Student: The site has a proline in a loop, flanked by helices rich in charged residues. What protein is this?

Tutor: A BlaI/MecI/CopY family transcriptional regulator from Eubacteriales. Every structure and binding effect we discuss is predicted, with no measurement behind it.

Student: The target sequence is: MVDTNLGAVEARFADIIWQNEPIHSRELAKICGEELNWKRPTAYNVLRKLCEKGIFQNNQGIVSSRISRQDFYGMQGEQFVEEAFEGSLPAFVAAFTARKKLTDGEIRELMGIIQREEGKSARERADMARKEGR

The starting antibody Fv, numbered sequentially along each chain, is: VH: DVKLVESGGGLVKLGGSLKLSCAASGFDFDMSVMSWVRQTPEKRLELVATIFYNGQVDYHPDTMKGRFTISRDNAKNTLYLQMSSLKSEDTALYYCARIELSLGRAMDYWGQGTTLTVSS VL: DVVMTQTPLSLPVSLGDPASISCRSSQSLFYYYSSNNLHWYLQKPGQSPKLLIYKASKRASGVPDKFSGSGSGTDFTLKISRVEAEDQGVYFCSQTVQRPFTFGGGTKLEIK

A model of the two together, with the target as the first chain:
């Protein structure tokens, strides 16, 4: 089974692609030499590995993402919650906040996120009810 | 000996159309990321559009999307900006610039610019 | 959009004195903790902009070491250790972290 997790150095490499895509693999290797002190074969081998994982693609030397950075780390977080908290986001949040006190600002931002999701679900339920003639 | 030369500017009526060109030399244009940047009469700089190696376009501001089209002809080493439905606020000096990815996407070379004036 | 605010708008300086220009972004320019893609350009009178500093602190090719850039996150500074007549013009900061890429409003440096 292929793990979607990235090592710290691979995560820096991935960030170079997400910042600069679409990018020719030759230019990517040049940046990796400067930023990561990698030799060219290392950059190409890691690129091939991450393309095989479905994160990036290489179309005739032009490298781009198949998954956005936000979606990739969202998937990683979802997998962590599934594995460690039996898919319960509330259980994860409870465990997290038991260790770290949220600021008033953070609480307001989280409430805003939850309210937007609540409104989105209500619209989806309303749309389904209309489709079904309810 | 990087050289970027814009042309095609001039006086255009409101609602009119104009196509700008930028002739590039002294570097591998096929392997470049190119942009149009305009400088308003108030001297503010605004990115208009960026075009990548494969013709993918990025960052048309909402007000410019649908009115302006950036394109490139790699065989001619030429960058283009097709402008339509021109408004008075489009009056500016238009530069082409090369974006250098290894410099954090800084614009390391600029042309001298071509002036567009939109008259009522 | 990330708004770049430069201060001062106008900077009269005596010949040979140091100068300092501030650029503040409306949002942090950290991109995944790895980049401060904040750049400085100088536009001399009658000329196009030219790259001076890239990635907050790195001098472009041919730029004298009297120019230095610093800062991170939201606050950035360009310093000139000794101003000469050839340093006159408008200095622009620019961010290339979040799309669309944006420029500051400029700082006009003049010898008084």
């Amino acid at each position: 089974m292929v793990d979607t997790n990235l090592g710290a150095v691979e995560a820096r490499f991935a960030d170079i692609i997400w910042q600069n895509e679409p990018i020719h693999s030759r230019e990517l290797a040049k940046i990796c030499g400067e930023e990561l002190n990698w030799k060219r074969p290392t950059a190409y081998n890691v690129l091939r590995k991450l393309c095989e994982k479905g994160i990036f693609q290489n179309n005739q030397g032009i490298v781009s993402s198949r998954i956005s950075r936000q979606d990739f780390y969202g998937m990683q977080g979802e997998q962590f919650v599934e594995e460690a908290f039996e898919g319960s986001l509330p259980a994860f949040v409870a465990a997290f906040t038991a260790r770290k006190k949220l600021t008033d600002g953070e609480i307001r931002e989280l409430m805003g996120i939850i309210q937007r999701e609540e409104g989105k679900s209500a619209r989806e339920r309303a749309d389904m009810a209309r489709k079904e003639g309810r | 000996d990087v050289k970027l030369v814009e042309s095609g500017g001039g006086l255009v009526k409101l609602g009119g159309s104009l196509k700008l060109s930028c002739a590039a030399s002294g570097f591998d244009f096929d392997m470049s990321v190119m942009s149009w940047v305009r400088q308003t009469p108030e001297k503010r700089l605004e990115l208009v559009a960026t075009i990548f190696y494969n013709g993918q376009v990025d960052y048309h501001p909402d007000t410019m999307k649908g009115r302006f089209t950036i394109s490139r002809d790699n065989a001619k080493n030429t960058l283009y900006l097709q402008m339509s439905s021109l408004k008075s606020e489009d009056t500016a000096l238009y530069y082409c610039a090369r974006i250098e990815l290894s410099l954090g996407r800084a614009m390391d070379y600029w042309g001298q610019g071509t002036t567009l004036t939109v008259s009522s | 959009d990330v708004v770049m605010t430069q201060t001062p708008l106008s900077l009269p300086v005596s010949l040979g004195d140091p100068a300092s220009i501030s650029c503040r972004s409306s949002q942090s320019l950290f991109y995944y903790y790895s980049s401060n893609n904040l750049h400085w350009y100088l536009q001399k009178p009658g000329q196009s902009p030219k790259l001076l500093i890239y990635k907050a602190s790195k001098r472009a090719s041919g730029v004298p070491d009297k120019f230095s850039g610093s800062g991170s996150g939201t606050d950035f500074t360009l310093k000139i250790s000794r101003v000469e007549a050839e340093d006159q013009g408008v200095y622009f900061c620019s961010q290339t972290v979040q799309r669309p890429f944006t420029f500051g409003g400029g700082t006009k440096l003049e010898i008084k």

That is our template until a variant improves on it. What about VH E100A with VL Y32F?

Tutor: Residues marked VH or VL are the antibody's; the rest are the target's. VH Glu100 sits near the like-charged Glu27, and VL Tyr32 rests against Asp15 and Arg69. The predicted effect is neutral, so the template stays. The alanine makes no lasting contact, while phenylalanine keeps both partners, suggesting the hydroxyl is dispensable.

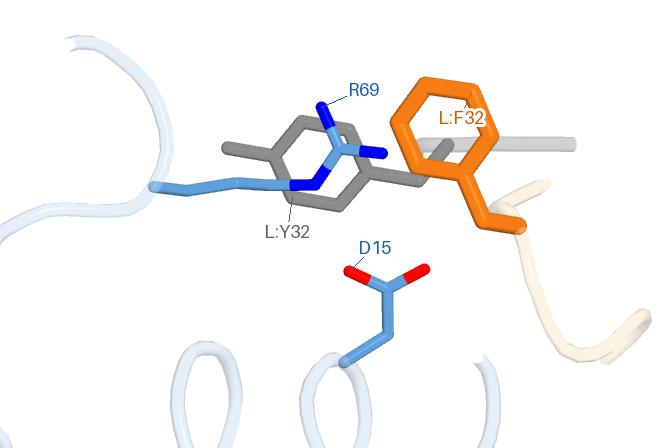
VL Y32F beside Asp15 and Arg69, with old side chains gray, new ones orange and target residues blue. Here and below, any dashes link polar atoms that lie close in one sampled model; only those that persist from model to model count as bonds in the text.

Student: And VL Y32D, plus F52I at VH Phe52, which lies against the proline, Pro22?

Tutor: Here the predicted effect is negative. Isoleucine still meets Pro22, but the aspartate sits near Asp15, probably repelling it, and VH Arg105 loses its hydrogen bond to Asn20.

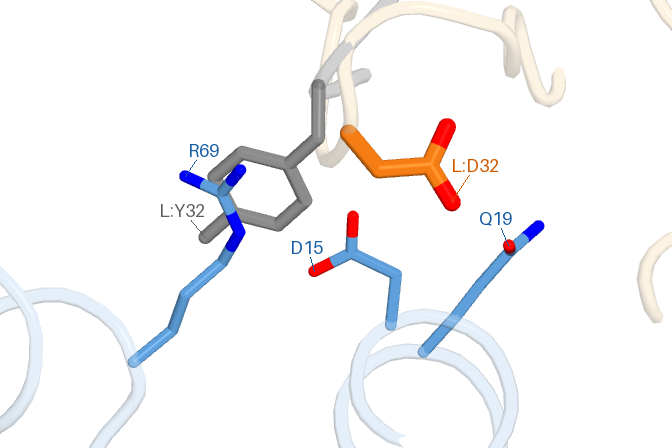
VL Y32D with Asp15, Gln19 and Arg69.

Student: What about VH Y53G and N54G, in CDR-H2?

Tutor: VH Tyr53 covers Pro22, Ile23 and His24, and VH Asn54 touches Pro22. The predicted effect is strongly negative, with no reliable binding pose. Two glycines likely remove packing and loosen the loop.

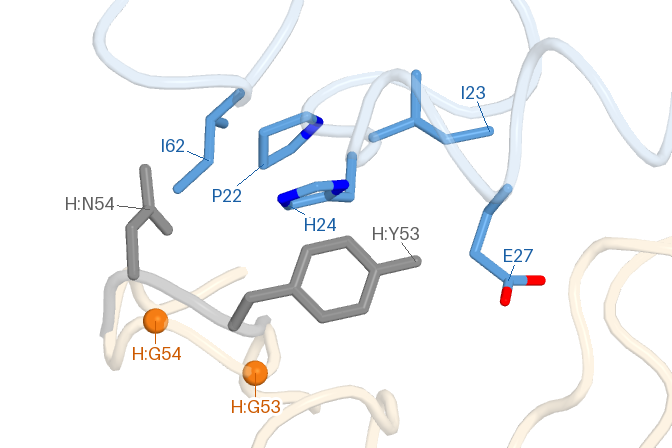
VH Y53G and N54G overlaid on the template's pose, near Pro22, Ile23 and His24.

Student: Suppose the two rings around Pro22 change, through VH F52M and Y53Q?

Tutor: That has a negative predicted effect. Methionine keeps Pro22, but glutamine only grazes the tyrosine's three partners, perhaps being too polar for them. VH Glu100 gains a salt bridge to Lys30, while VH Arg105 loses its bond to Asn20.

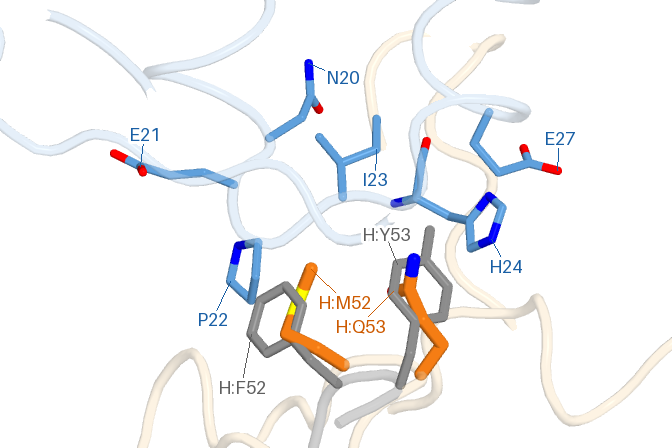
VH F52M and Y53Q with Pro22, Ile23 and His24.

Student: How do VH Q56R and VL S34Y fare?

Tutor: VH Gln56 contacts Pro22, and VL Ser34 brushes Gln19. The predicted effect is sharply negative, and no dependable pose emerges. Both replacements are larger, so crowding is possible.

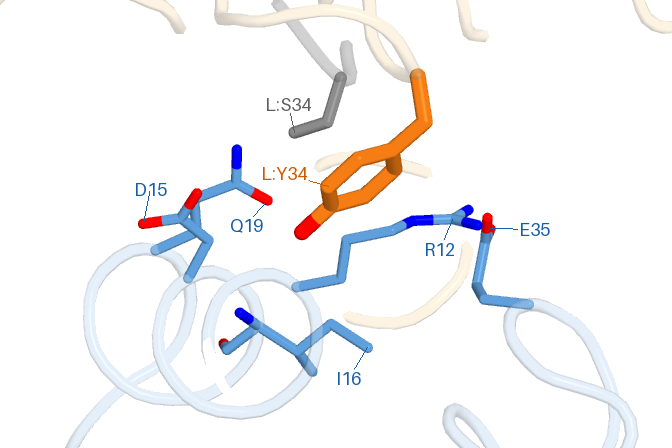
VL S34Y overlaid on the template's pose, near Asp15, Ile16 and Gln19.

Student: What about VH L101F and R105Y with VL R99P?

Tutor: In CDR-H3, Leu101 meets the target's Ile23, and Arg105 hydrogen-bonds to Asn20 and the Gln19 backbone. VL Arg99 skims Glu21. Together the swaps have a large negative predicted effect, leaving the pose uncertain. Tyrosine probably cannot reproduce arginine's bonds, though any of the three could be responsible.

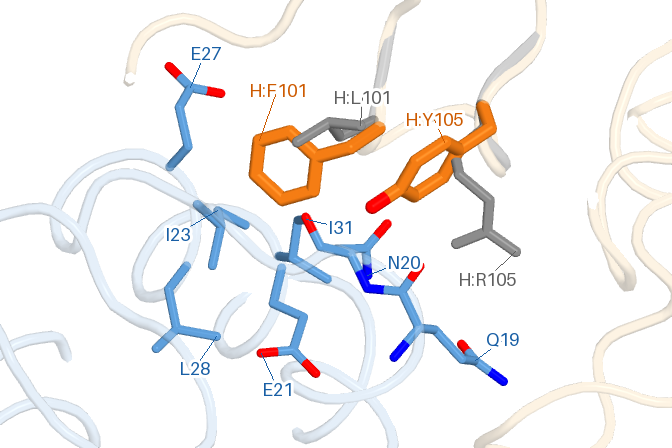
VH L101F and R105Y overlaid on the template's pose, near Gln19, Asn20 and Ile23.

Student: And VH F52R with VL Y32R and S35T?

Tutor: These replace the rings on Pro22 and on Asp15 and Arg69, plus a serine without a stable contact. The predicted effect is heavily negative, with no convincing pose. Charge may suit Pro22 poorly, and an arginine near Asp15 would also face Arg69.

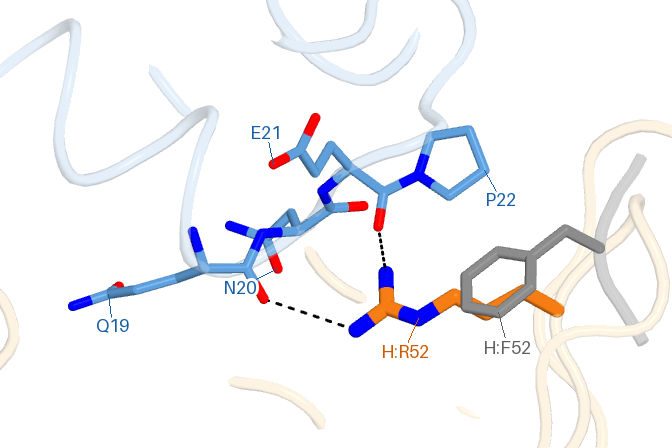
VH F52R with Glu21 and Pro22.

Student: What of VH Y53Q and Q56Y with VL Y31L?

Tutor: Both VH residues touch Pro22, and VL Tyr31 leans on Gln19. A strongly negative effect is predicted, and the pose is unresolved. Y53Q appears in a second weaker variant, but again with other swaps.

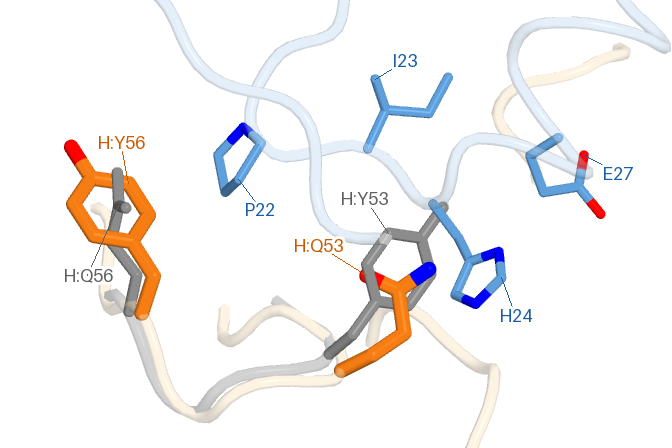
VH Y53Q and Q56Y with Pro22, Ile23 and His24.

Student: And VH L101G with VL Y32V, trimming the side chains on Ile23 and on Asp15 and Arg69?

Tutor: The predicted effect is very negative, without a trustworthy pose. Shrinking both plausibly costs packing on two sides of the site.

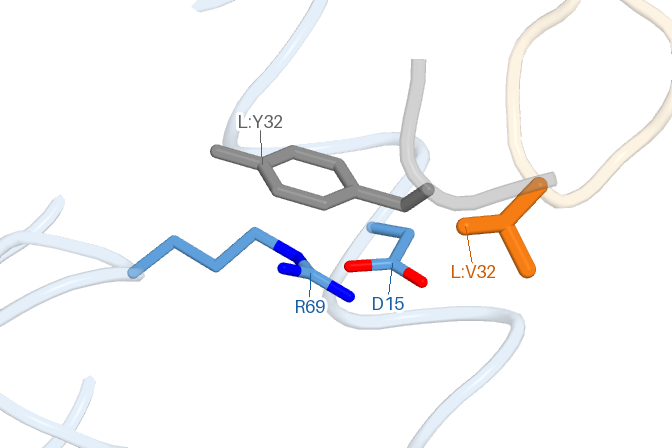
VL Y32V with Asp15 and Arg69.

Student: How about VH F52M, N54S and E100H?

Tutor: The first two alter contacts with Pro22; the third removes the acid near Glu27. This variant's predicted effect is strongly negative, with no settled pose. Any relief from repulsion may be outweighed by poorer packing around the proline.

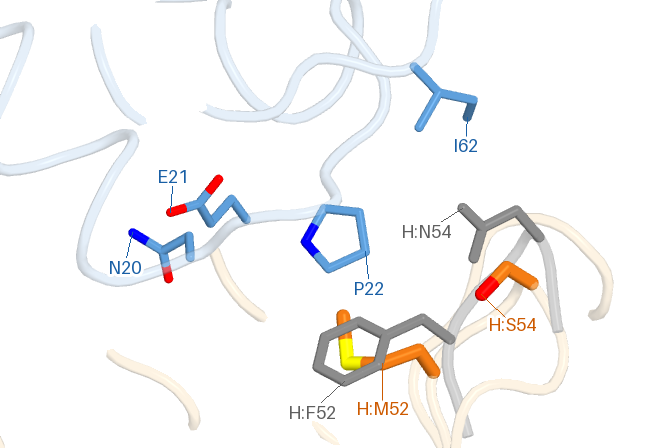
VH F52M and N54S with Pro22 and Ile62.

Student: And VH D28E, Y53M and L101P?

Tutor: VH Asp28 grazes Arg26, VH Tyr53 spans Pro22 to His24, and VH Leu101 meets Ile23. The predicted effect is positive, making this the template. Methionine reaches Ile62, proline rests on Glu27, and the new glutamate has no regular partner. VH Ser102 gains a backbone hydrogen bond with Glu27, and VL Tyr32 bonds to Arg69. Methionine may suit the nonpolar Ile62 while proline steadies CDR-H3, but neither is tested alone.

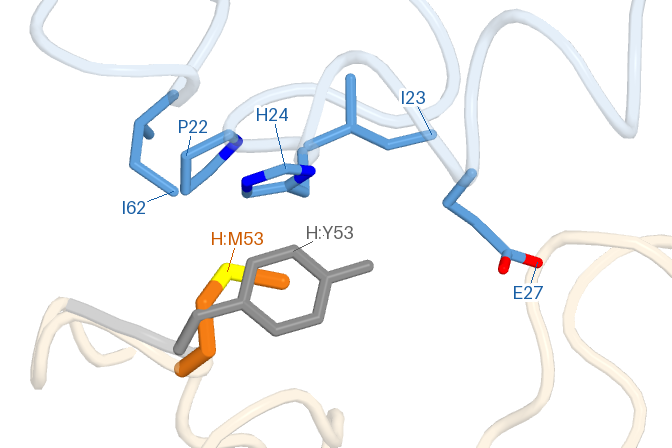
VH Y53M with Pro22, Ile23, His24 and Ile62.

Student: What about VH F52P with VL S34A and S35Y?

Tutor: VH Phe52 lies on Pro22, VL Ser34 brushes Gln19, and VL Ser35 now hydrogen-bonds to Glu35. The predicted effect is markedly negative, and no firm pose remains. Proline could distort CDR-H2, and tyrosine may not fit the serine's place.

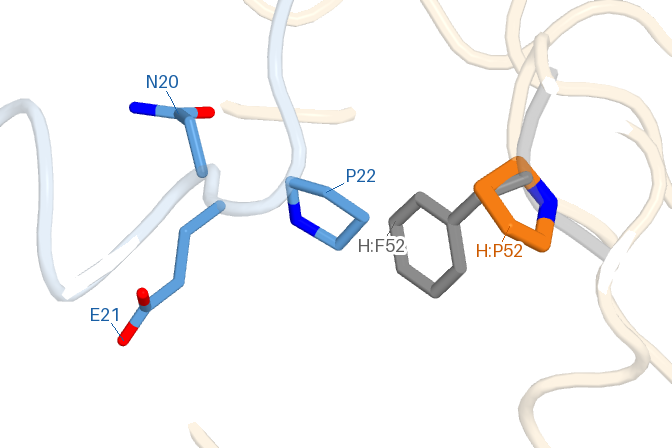
VH F52P with Glu21 and Pro22.

Student: And VH D58E with VL Y31G?

Tutor: VH Asp58 has no lasting contact, while VL Tyr31 now presses on Asp15 and Gln19. A positive effect is predicted, and both swaps enter the template. The glutamate stays unengaged and glycine only skims Gln19. However, VL Tyr32 reaches Trp18, VH Asn54 reaches Ile62, and VH Pro101 meets Ile23, although hydrogen bonds to Glu27, Asn20 and Arg69 disappear. Removing the ring may let neighbors settle closer.

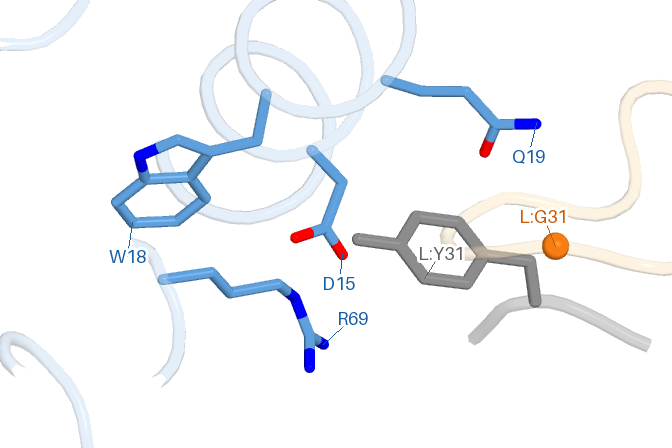
VL Y31G with Asp15, Trp18, Gln19 and Arg69.

Student: What do VL F30K and V97L do?

Tutor: VL Phe30 has no consistent partner, and VL Val97 just reaches Gln19. Their predicted effect is positive, so the template takes both. Lysine stays unengaged, while leucine makes a backbone hydrogen bond with Gln19. VH Ser102 and VH Arg105 regain their bonds to Glu27 and Asn20, though the arginine's bond to Gln19 and the new Trp18 and Ile62 contacts go. Loop positioning may matter more than either side chain.

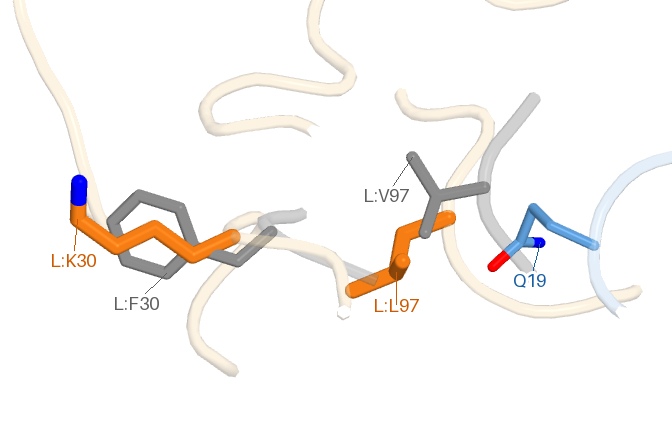
VL F30K and V97L with Gln19.

Student: What about VL Y32F, S35P and L97V?

Tutor: VL Tyr32 sits on Asp15 and Arg69, VL Ser35 is now unengaged, and VL Leu97 bonds with Gln19. The predicted effect is about neutral, leaving the template unchanged. Phenylalanine adds Trp18 and Gln19 contacts, and proline adds none. Valine keeps the backbone bond, so that bond evidently does not require leucine.

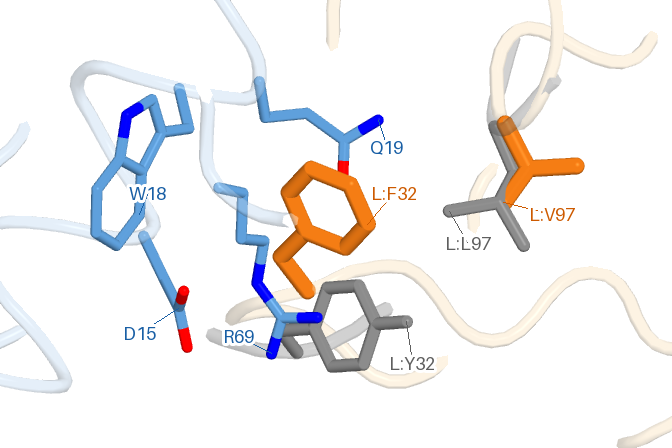
VL Y32F and L97V with Asp15, Trp18, Gln19 and Arg69.

Student: And VH N54K with S102N?

Tutor: VH Asn54 touches Pro22, while VH Ser102 hydrogen-bonds to Glu27 and rests against Lys30. The predicted effect is strongly negative, with no credible pose. Asparagine may be too bulky against that helix, or lysine may disturb the packing at Pro22.

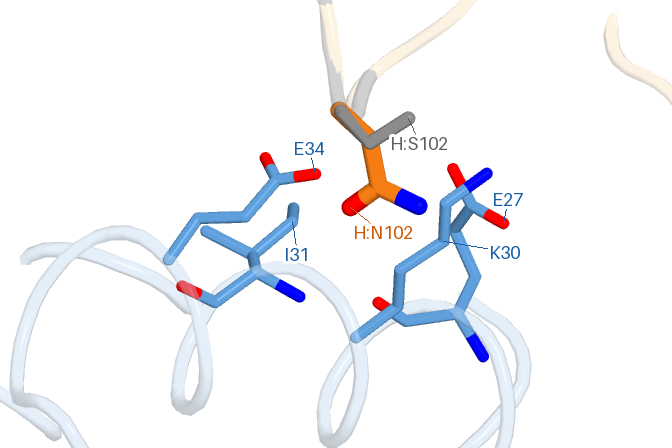
VH S102N overlaid on the template's pose, near Glu27 and Lys30.

Student: How about VH V57T, at a residue with no stable contact, and VL Y32F, on Asp15 and Arg69?

Tutor: Essentially no change is predicted, and the template stands. Threonine stays unengaged and phenylalanine keeps both partners, again suggesting the ring is what counts.

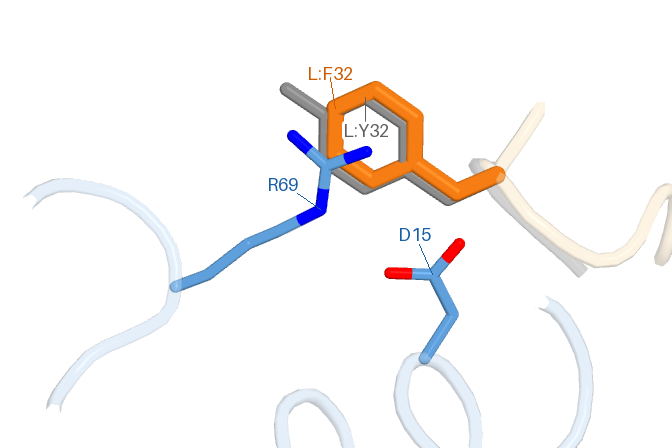
VL Y32F with Asp15 and Arg69.

Student: Which design is best overall?

Tutor: The one carrying VH D28E, Y53M, D58E and L101P with VL F30K, Y31G and V97L. Its predicted binding is far better than the start's, with moderate confidence in the interface. Its sequence is: VH: DVKLVESGGGLVKLGGSLKLSCAASGFEFDMSVMSWVRQTPEKRLELVATIFMNGQVEYHPDTMKGRFTISRDNAKNTLYLQMSSLKSEDTALYYCARIEPSLGRAMDYWGQGTTLTVSS VL: DVVMTQTPLSLPVSLGDPASISCRSSQSLKGYYSSNNLHWYLQKPGQSPKLLIYKASKRASGVPDKFSGSGSGTDFTLKISRVEAEDQGVYFCSQTLQRPFTFGGGTKLEIK

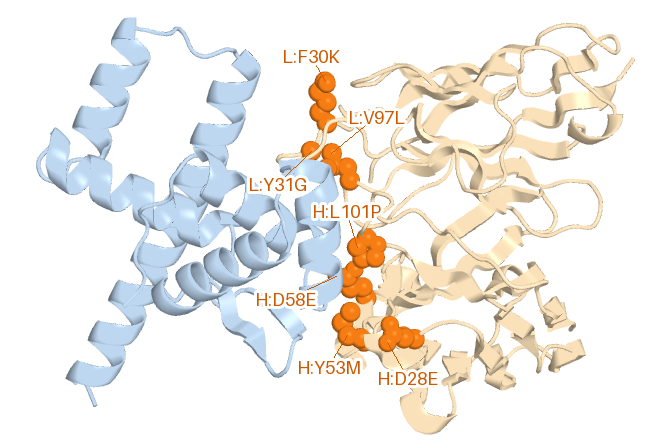
The final complex, with the target pale blue, the binder pale orange and changed side chains as orange spheres.

Student: So what does this target want?

Tutor: The predictions favor uncharged packing around Pro22, from VH Phe52, Met53, Asn54 and Gln56, with the methionine also reaching Ile23 and Ile62. In CDR-H3 they favor a compact VH Pro101 and Ser102 against Glu27, and VH Arg105 bonding to Asn20. VL position 32 suits an aromatic ring, while position 31 can be glycine. In the best design, VL Tyr33 also covers Asp15, Ile16 and Gln19, and salt bridges join VH Glu28 to Arg26 and VL Lys55 to Glu35.

The predictions disfavor replacing VH Phe52, putting glycine or glutamine at VH position 53, adding long positive side chains around Pro22, and placing charged or small residues at VL position 32. Since the swaps come in groups, each preference remains an inference.